A histidine sits next to a proline on a loop of the target, a bacterial Nudix hydrolase domain-containing protein. Around it, the binding site takes in a second loop bearing two aspartates and several strands that mix aromatic and charged side chains.

Target sequence: MSFHYVVRSVVLSENQLLAVRVVGDDKFFLPGGHIEFGEPAKHALRREFQEELGITADVGAFLGAVENEWMEKSERQCEVNLLFTASSPNLVASELVISKEPHLEFLWLPLTEQGLASLYPPSLRTWLVSLAGQKINLENTELVAFWGSDLVKGN

The binder is a nanobody of 125 residues, which starts as: QVQLVESGGGVVQPGRSLRLSCAASGSTEEPYLVGWYRQAPGKQRELVASINSRRGTINYADSVKGRFTISRDNSKNTMYLQMNSLKPEDTAVYYCYAFYSSGPGGFYDPKNDYWGQGTQVTVSS

The predicted pose of the binder on its target:
Amino acid sequence: MSFHYVVRSVVLSENQLLAVRVVGDDKFFLPGGHIEFGEPAKHALRREFQEELGITADVGAFLGAVENEWMEKSERQCEVNLLFTASSPNLVASELVISKEPHLEFLWLPLTEQGLASLYPPSLRTWLVSLAGQKINLENTELVAFWGSDLVKGN
Amino acid sequence: QVQLVESGGGVVQPGRSLRLSCAASGSTEEPYLVGWYRQAPGKQRELVASINSRRGTINYADSVKGRFTISRDNSKNTMYLQMNSLKPEDTAVYYCYAFYSSGPGGFYDPKNDYWGQGTQVTVSS
Repeated sequence: MSFHYVVRSVVLSENQLLAVRVVGDDKFFLPGGHIEFGEPAKHALRREFQEELGITADVGAFLGAVENEWMEKSERQCEVNLLFTASSPNLVASELVISKEPHLEFLWLPLTEQGLASLYPPSLRTWLVSLAGQKINLENTELVAFWGSDLVKGN
Repeated sequence: QVQLVESGGGVVQPGRSLRLSCAASGSTEEPYLVGWYRQAPGKQRELVASINSRRGTINYADSVKGRFTISRDNSKNTMYLQMNSLKPEDTAVYYCYAFYSSGPGGFYDPKNDYWGQGTQVTVSS
């Protein structure tokens, strides 16, 4: 029984997407974390990059949002994820991304349907693939914010 | 409130074996991830071995593959590291590590992790 307020990043390099997982898991997620009470979303994302990677990230444009749910110990969990671009000279696909958190590992996934098959929530996958070859910055004023949902309504 | 206590360290000759134990107290939950890390003087702490309890996945550092075995006894809430064919380069302080789910959104919140105090392993002739 919980609602989570979360910020996530889209970090692209050479048509690859930065993703994170708990070591040994089969599911990947966009890097980010919980937004604290009273904390602006962009500040939270910069803080998460500092905590998880020890770097100062440049947090850019808002891209949209995605809703998600899961069960934990028989309790339904729901979240909304605010999605932003992020970048750093230290985040390039040709180099390993070293986690400061022992239970997390970061990997570059190819920005293709097959490459993102393990990325969650699933509604992100097609939209993220559509970003391949695009320049994600403020120059594209025609972008419509992404909205996705992986919440399941009861039937 | 979770406490991790290591035991089994000591001084041994090259080629011999040691078994490290890590007993956890203060939680009735199974940890999400457990592991052993080590730190030699003047070096950074490095992964030795880990178990992801939800997937059953076990990882080893390349330098210890085939020589070390990590295991866990759920009934005793204890993790083990069997260290065989020890080499002088295995000399370090060994730390046990545990990450527990932090409640809702556990794998997105890295703040529910714990370290032991460390146990010295010295391999010398």

Every structure here is a model, and every statement about binding is a prediction drawn from the modelled interface, not a measurement. Numbering is sequential along each chain and follows no antibody scheme. Mutations are always in the binder, and each variant is made from and compared with the running best, initially the starting design.

Y97M replaces a CDR3 tyrosine that rests against target P102 and hydrogen-bonds to target H103. The result is a large predicted loss. The variant cannot be placed reliably on the target, so we can only infer that a flexible methionine is a poor substitute for the ring.

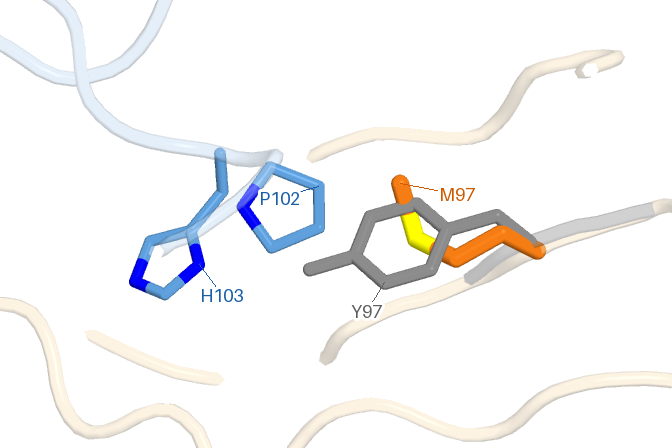
Y97M is laid onto the earlier pose beside target P102 and H103, with the old side chain gray, the new one orange and target residues blue. Throughout, dashed lines are the polar contacts of just the one model drawn; only those that persist from model to model count as bonds in the text.

In CDR2, T57N changes a threonine that lies against target G24 and hydrogen-bonds to its backbone. This variant comes out behind in the prediction. The asparagine only grazes G24 and the binder shifts, suggesting that threonine's branched shape helps hold its hydroxyl against the loop.

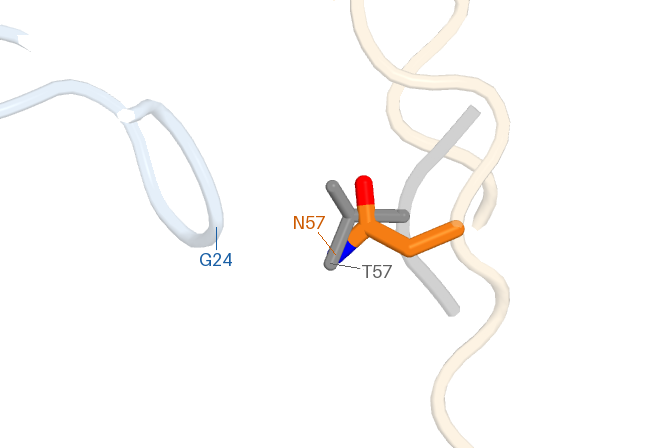
T57N is shown with target G24.

F107M/K111R alters two CDR3 residues: the phenylalanine contacts target F29, while the lysine scarcely reaches target E51. Predicted binding is essentially unchanged, and neither mutation is kept. In a shifted pose, binder R111 forms a salt bridge with target E101, but M107 only brushes target R8, G32 and G33. The new charge pair may offset lost aromatic packing.

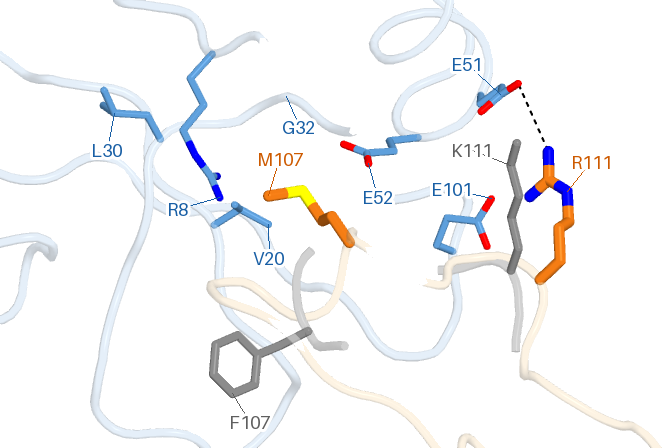
F107M/K111R appears near target R8, G32, E51 and E101, with the old binder laid onto the new pose.

Y97R/P110T exchanges the tyrosine on target P102 and H103, along with a CDR3 proline at the fringe of target E101 and H103. The pair is predicted to destabilize the complex severely. No reliable pose emerges. Given Y97M, the missing ring is a plausible cause, although the two mutations cannot be separated here.

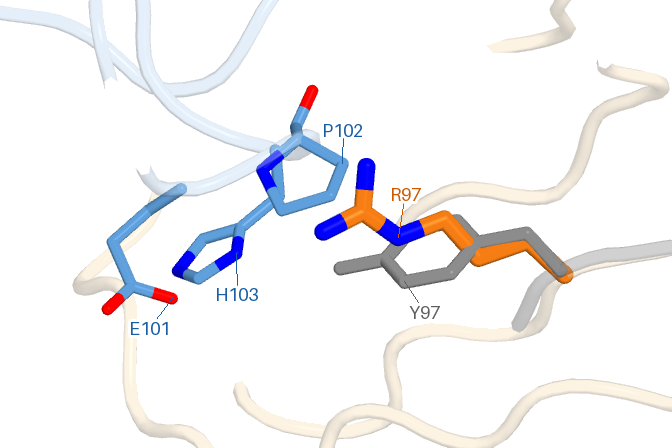
Y97R is laid onto the earlier pose near target E101, P102 and H103.

P104S/Y108F swaps a CDR3 proline that lightly touches target W70 and nearby residues, and removes the hydroxyl from a tyrosine lying on target F29. The prediction is about level, so the running best stands. Binder S104 now packs against W70, and F108 keeps the contact with F29. The hydroxyl seems dispensable in this pose.

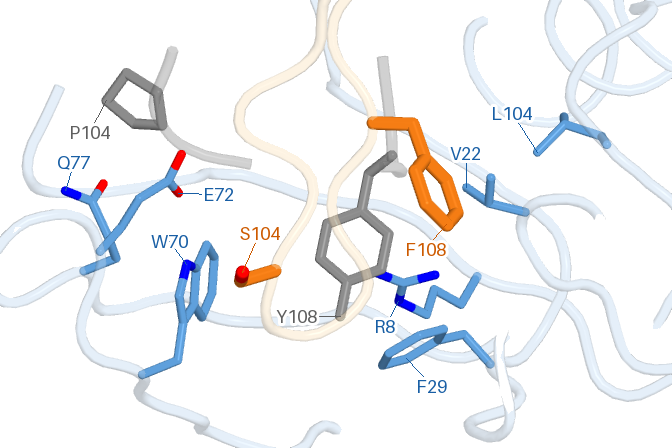
P104S/Y108F is shown among target residues including F29, W70 and E72.

R55T/G105Q replaces a CDR2 arginine salt-bridged to target D26 and a CDR3 glycine that skims target H4, H34, W70 and E72. The variant comes out ahead in the prediction and becomes the running best. Binder T55 hydrogen-bonds to the backbone of target G24 and leans on D25, while binder R54 picks up salt bridges to target D25 and D26. Binder Q105 reaches across to hydrogen-bond with target R8 and E79 and pack against F29. Either mutation, or both, could account for the gain.

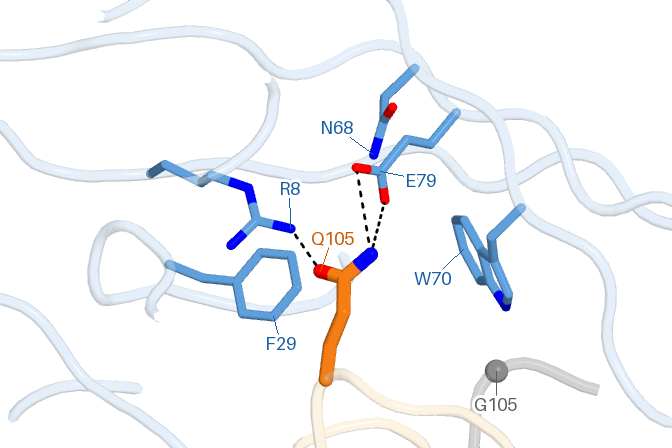
G105Q appears with target R8, F29, N68, W70 and E79, with the old binder laid onto the new pose.

T55E puts a glutamate where the new threonine meets target G24 and D25. A predicted loss follows. The glutamate still touches D25, but the backbone hydrogen bond disappears, as does the bridge from binder R54 to target D26. Repulsion from the two aspartates is the likely cause.

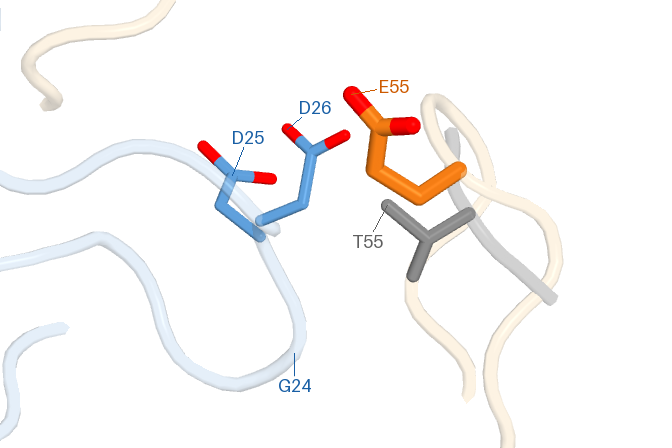
T55E is shown beside target G24, D25 and D26.

S50E lengthens and charges a CDR2 side chain that hardly meets target V23. It comes out far behind in the prediction. The glutamate packs against V23, but binder L33 loses its own contact there, and framework Y37 loses both packing and a backbone hydrogen bond with target P102. One new contact apparently displaces more useful ones.

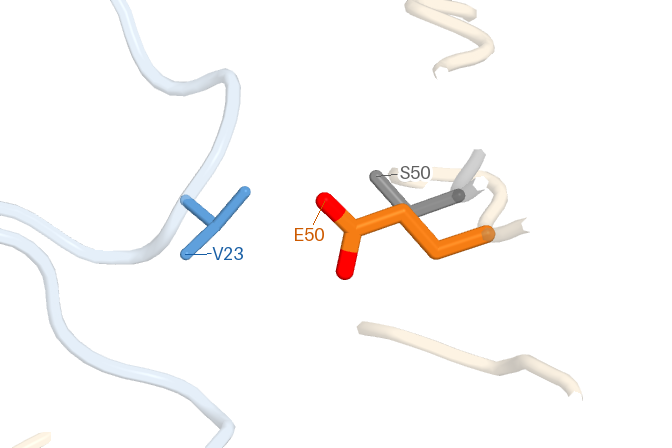
S50E is shown with target V23.

Y97G removes the side chain that, in the running best, still rests on target P102. This is predicted to destabilize the complex greatly. The glycine makes no lasting contact, the binder shifts, and its Y32, L33 and Y37 lose interactions with both target loops. The ring probably seats this whole face of the nanobody, which fits the methionine and arginine results too.

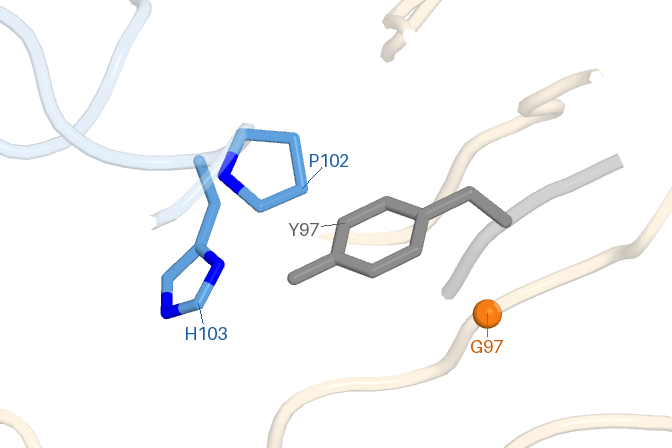
Y97G is shown next to target P102 and H103.

Y108K replaces a tyrosine that by now lies against target H34 and W70 and hydrogen-bonds to E79. The mutation is predicted to stabilize the complex and is carried forward. The lysine finds different partners, packing along target E101 and H103 and forming a salt bridge with E101. A long chain with a positive tip seems to suit this acidic spot, even though binder Q105 loses its bond to target E79.

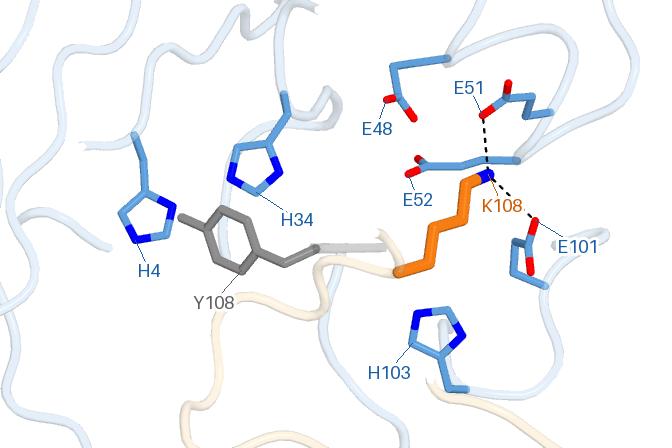
Y108K is shown among target residues including H34, E101 and H103.

S50Y/F99Y changes the serine at the edge of target V23 and a CDR3 phenylalanine that contacts target V22 and H103. The prediction hardly moves, and the pair is not retained. Binder Y50 covers target V23 and G24 and hydrogen-bonds to the G24 backbone, while binder Y99 keeps H103 but loses V22. These effects may cancel. Since a tyrosine fits at position 50, size alone is unlikely to explain S50E.

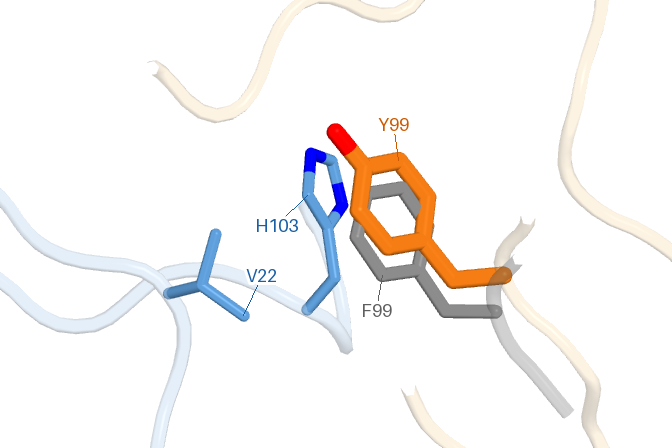
F99Y is shown with target V22 and H103.

F107H makes a more polar ring of a phenylalanine now nestled among target V6, G33, H34 and W70. The outcome is a predicted loss. The histidine keeps V6 and H34 and hydrogen-bonds to target E79, but gives up G33 and W70. Broad nonpolar packing appears to be worth more here than the added bond.

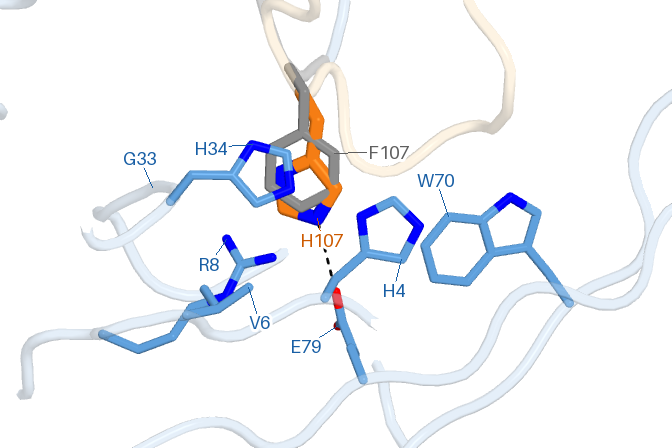
F107H is shown among target residues including V6, G33, H34, W70 and E79.

In CDR1, Y32W enlarges a ring that touches target V22 and D25 and hydrogen-bonds to the latter. Predicted binding stays about the same, and the tyrosine remains. Tryptophan reproduces these contacts, so either aromatic hydrogen-bond donor seems to serve. Elsewhere, binder R54 loses its salt bridges, perhaps balanced by new contacts from binder T55, P104 and Q105.

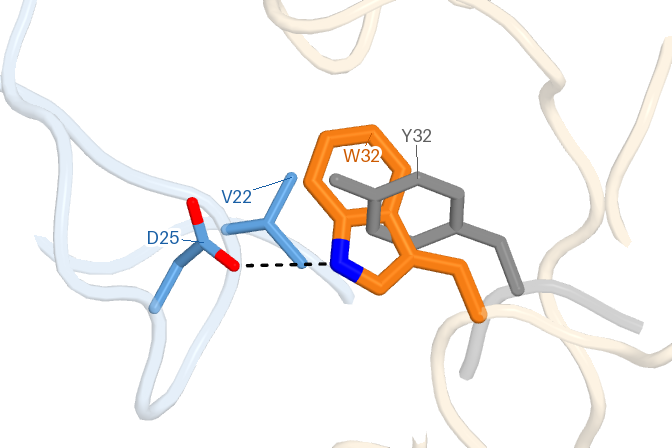
Y32W is shown beside target V22 and D25.

K108F puts a ring in place of the lysine that pairs with target E101 and lies along H103. The variant falls far behind in the prediction. Phenylalanine moves to target R8, G32 and G33, and binder G106 loses its backbone hydrogen bond to target H103. The ring was tolerated earlier in place of tyrosine, so the cost probably lies in losing the lysine's tether.

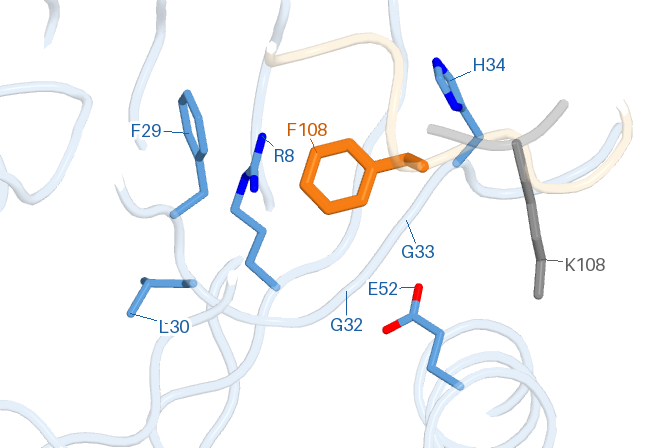
K108F appears near target R8, G32 and G33, with the old binder laid onto the new pose.

L33Q introduces an amide where a CDR1 leucine contacts target V23 and H103. It is predicted to destabilize the complex. Glutamine makes only glancing contact with these residues and their neighbours, suggesting that a nonpolar side chain better fills the space between the two loops.

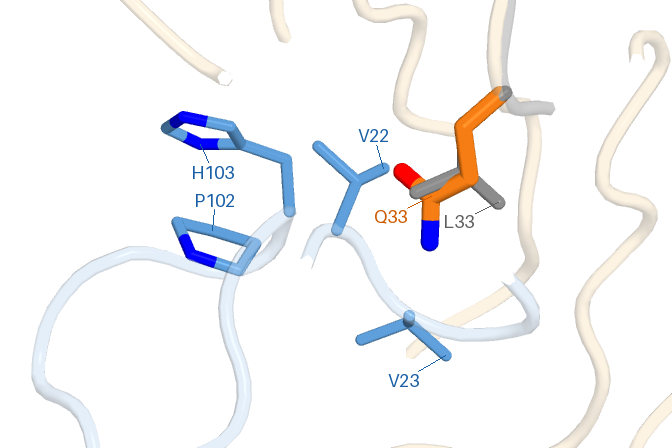
L33Q is shown with target V22, V23, P102 and H103.

F99S/G106S trims the phenylalanine on target V22 and H103 and adds a side chain to the glycine whose backbone bonds to H103. The predicted loss is large. In a shifted pose, binder S99 retains only H103, and binder S106 touches target W70 without the former backbone bond. The lost ring, reduced backbone freedom, or both may be responsible.

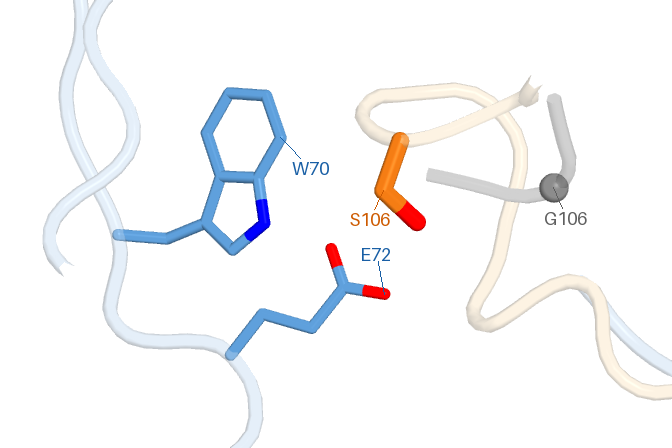
G106S appears near target W70 and E72, with the old binder laid onto the new pose.

The best design overall is R55T/G105Q/Y108K, which has a confidently modelled interface and comes out far ahead of the start in the prediction.

Final sequence: QVQLVESGGGVVQPGRSLRLSCAASGSTEEPYLVGWYRQAPGKQRELVASINSRTGTINYADSVKGRFTISRDNSKNTMYLQMNSLKPEDTAVYYCYAFYSSGPQGFKDPKNDYWGQGTQVTVSS

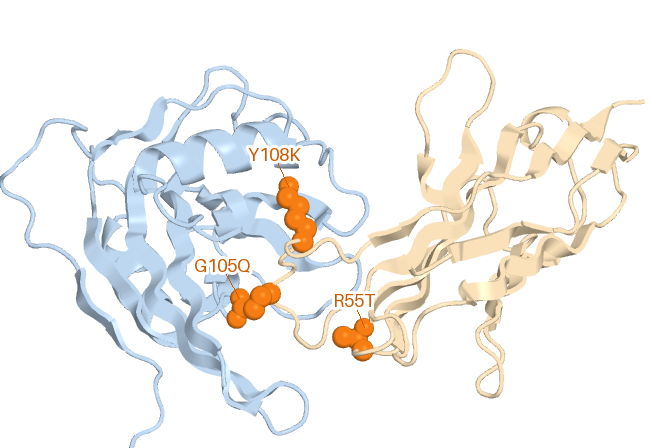
The whole final complex shows the target in pale blue and the binder in pale orange, with the R55T/G105Q/Y108K side chains as orange spheres.

The predictions favor a binder that surrounds target P102 and H103 with aromatic and nonpolar side chains. Binder Y97 has the clearest support, followed by L33, while F99, Y37 and W115 complete the modelled patch. In CDR3, they favor a lysine at 108 to pair with target E101 and a nonpolar ring at 107 against the strands. Glutamine at 105 and glycine at 106 supply hydrogen bonds, though neither is tested alone. Facing target G24 to D26, small neutral hydrogen-bonding residues such as binder T55 and T57 are preferred, with binder R54 countering the aspartates.

The changes to avoid, by the same predictions, are glutamate at binder position 50 or 55, loss of the ring at 97 or the lysine at 108, and polar replacements at 33 or 107 that give up packing.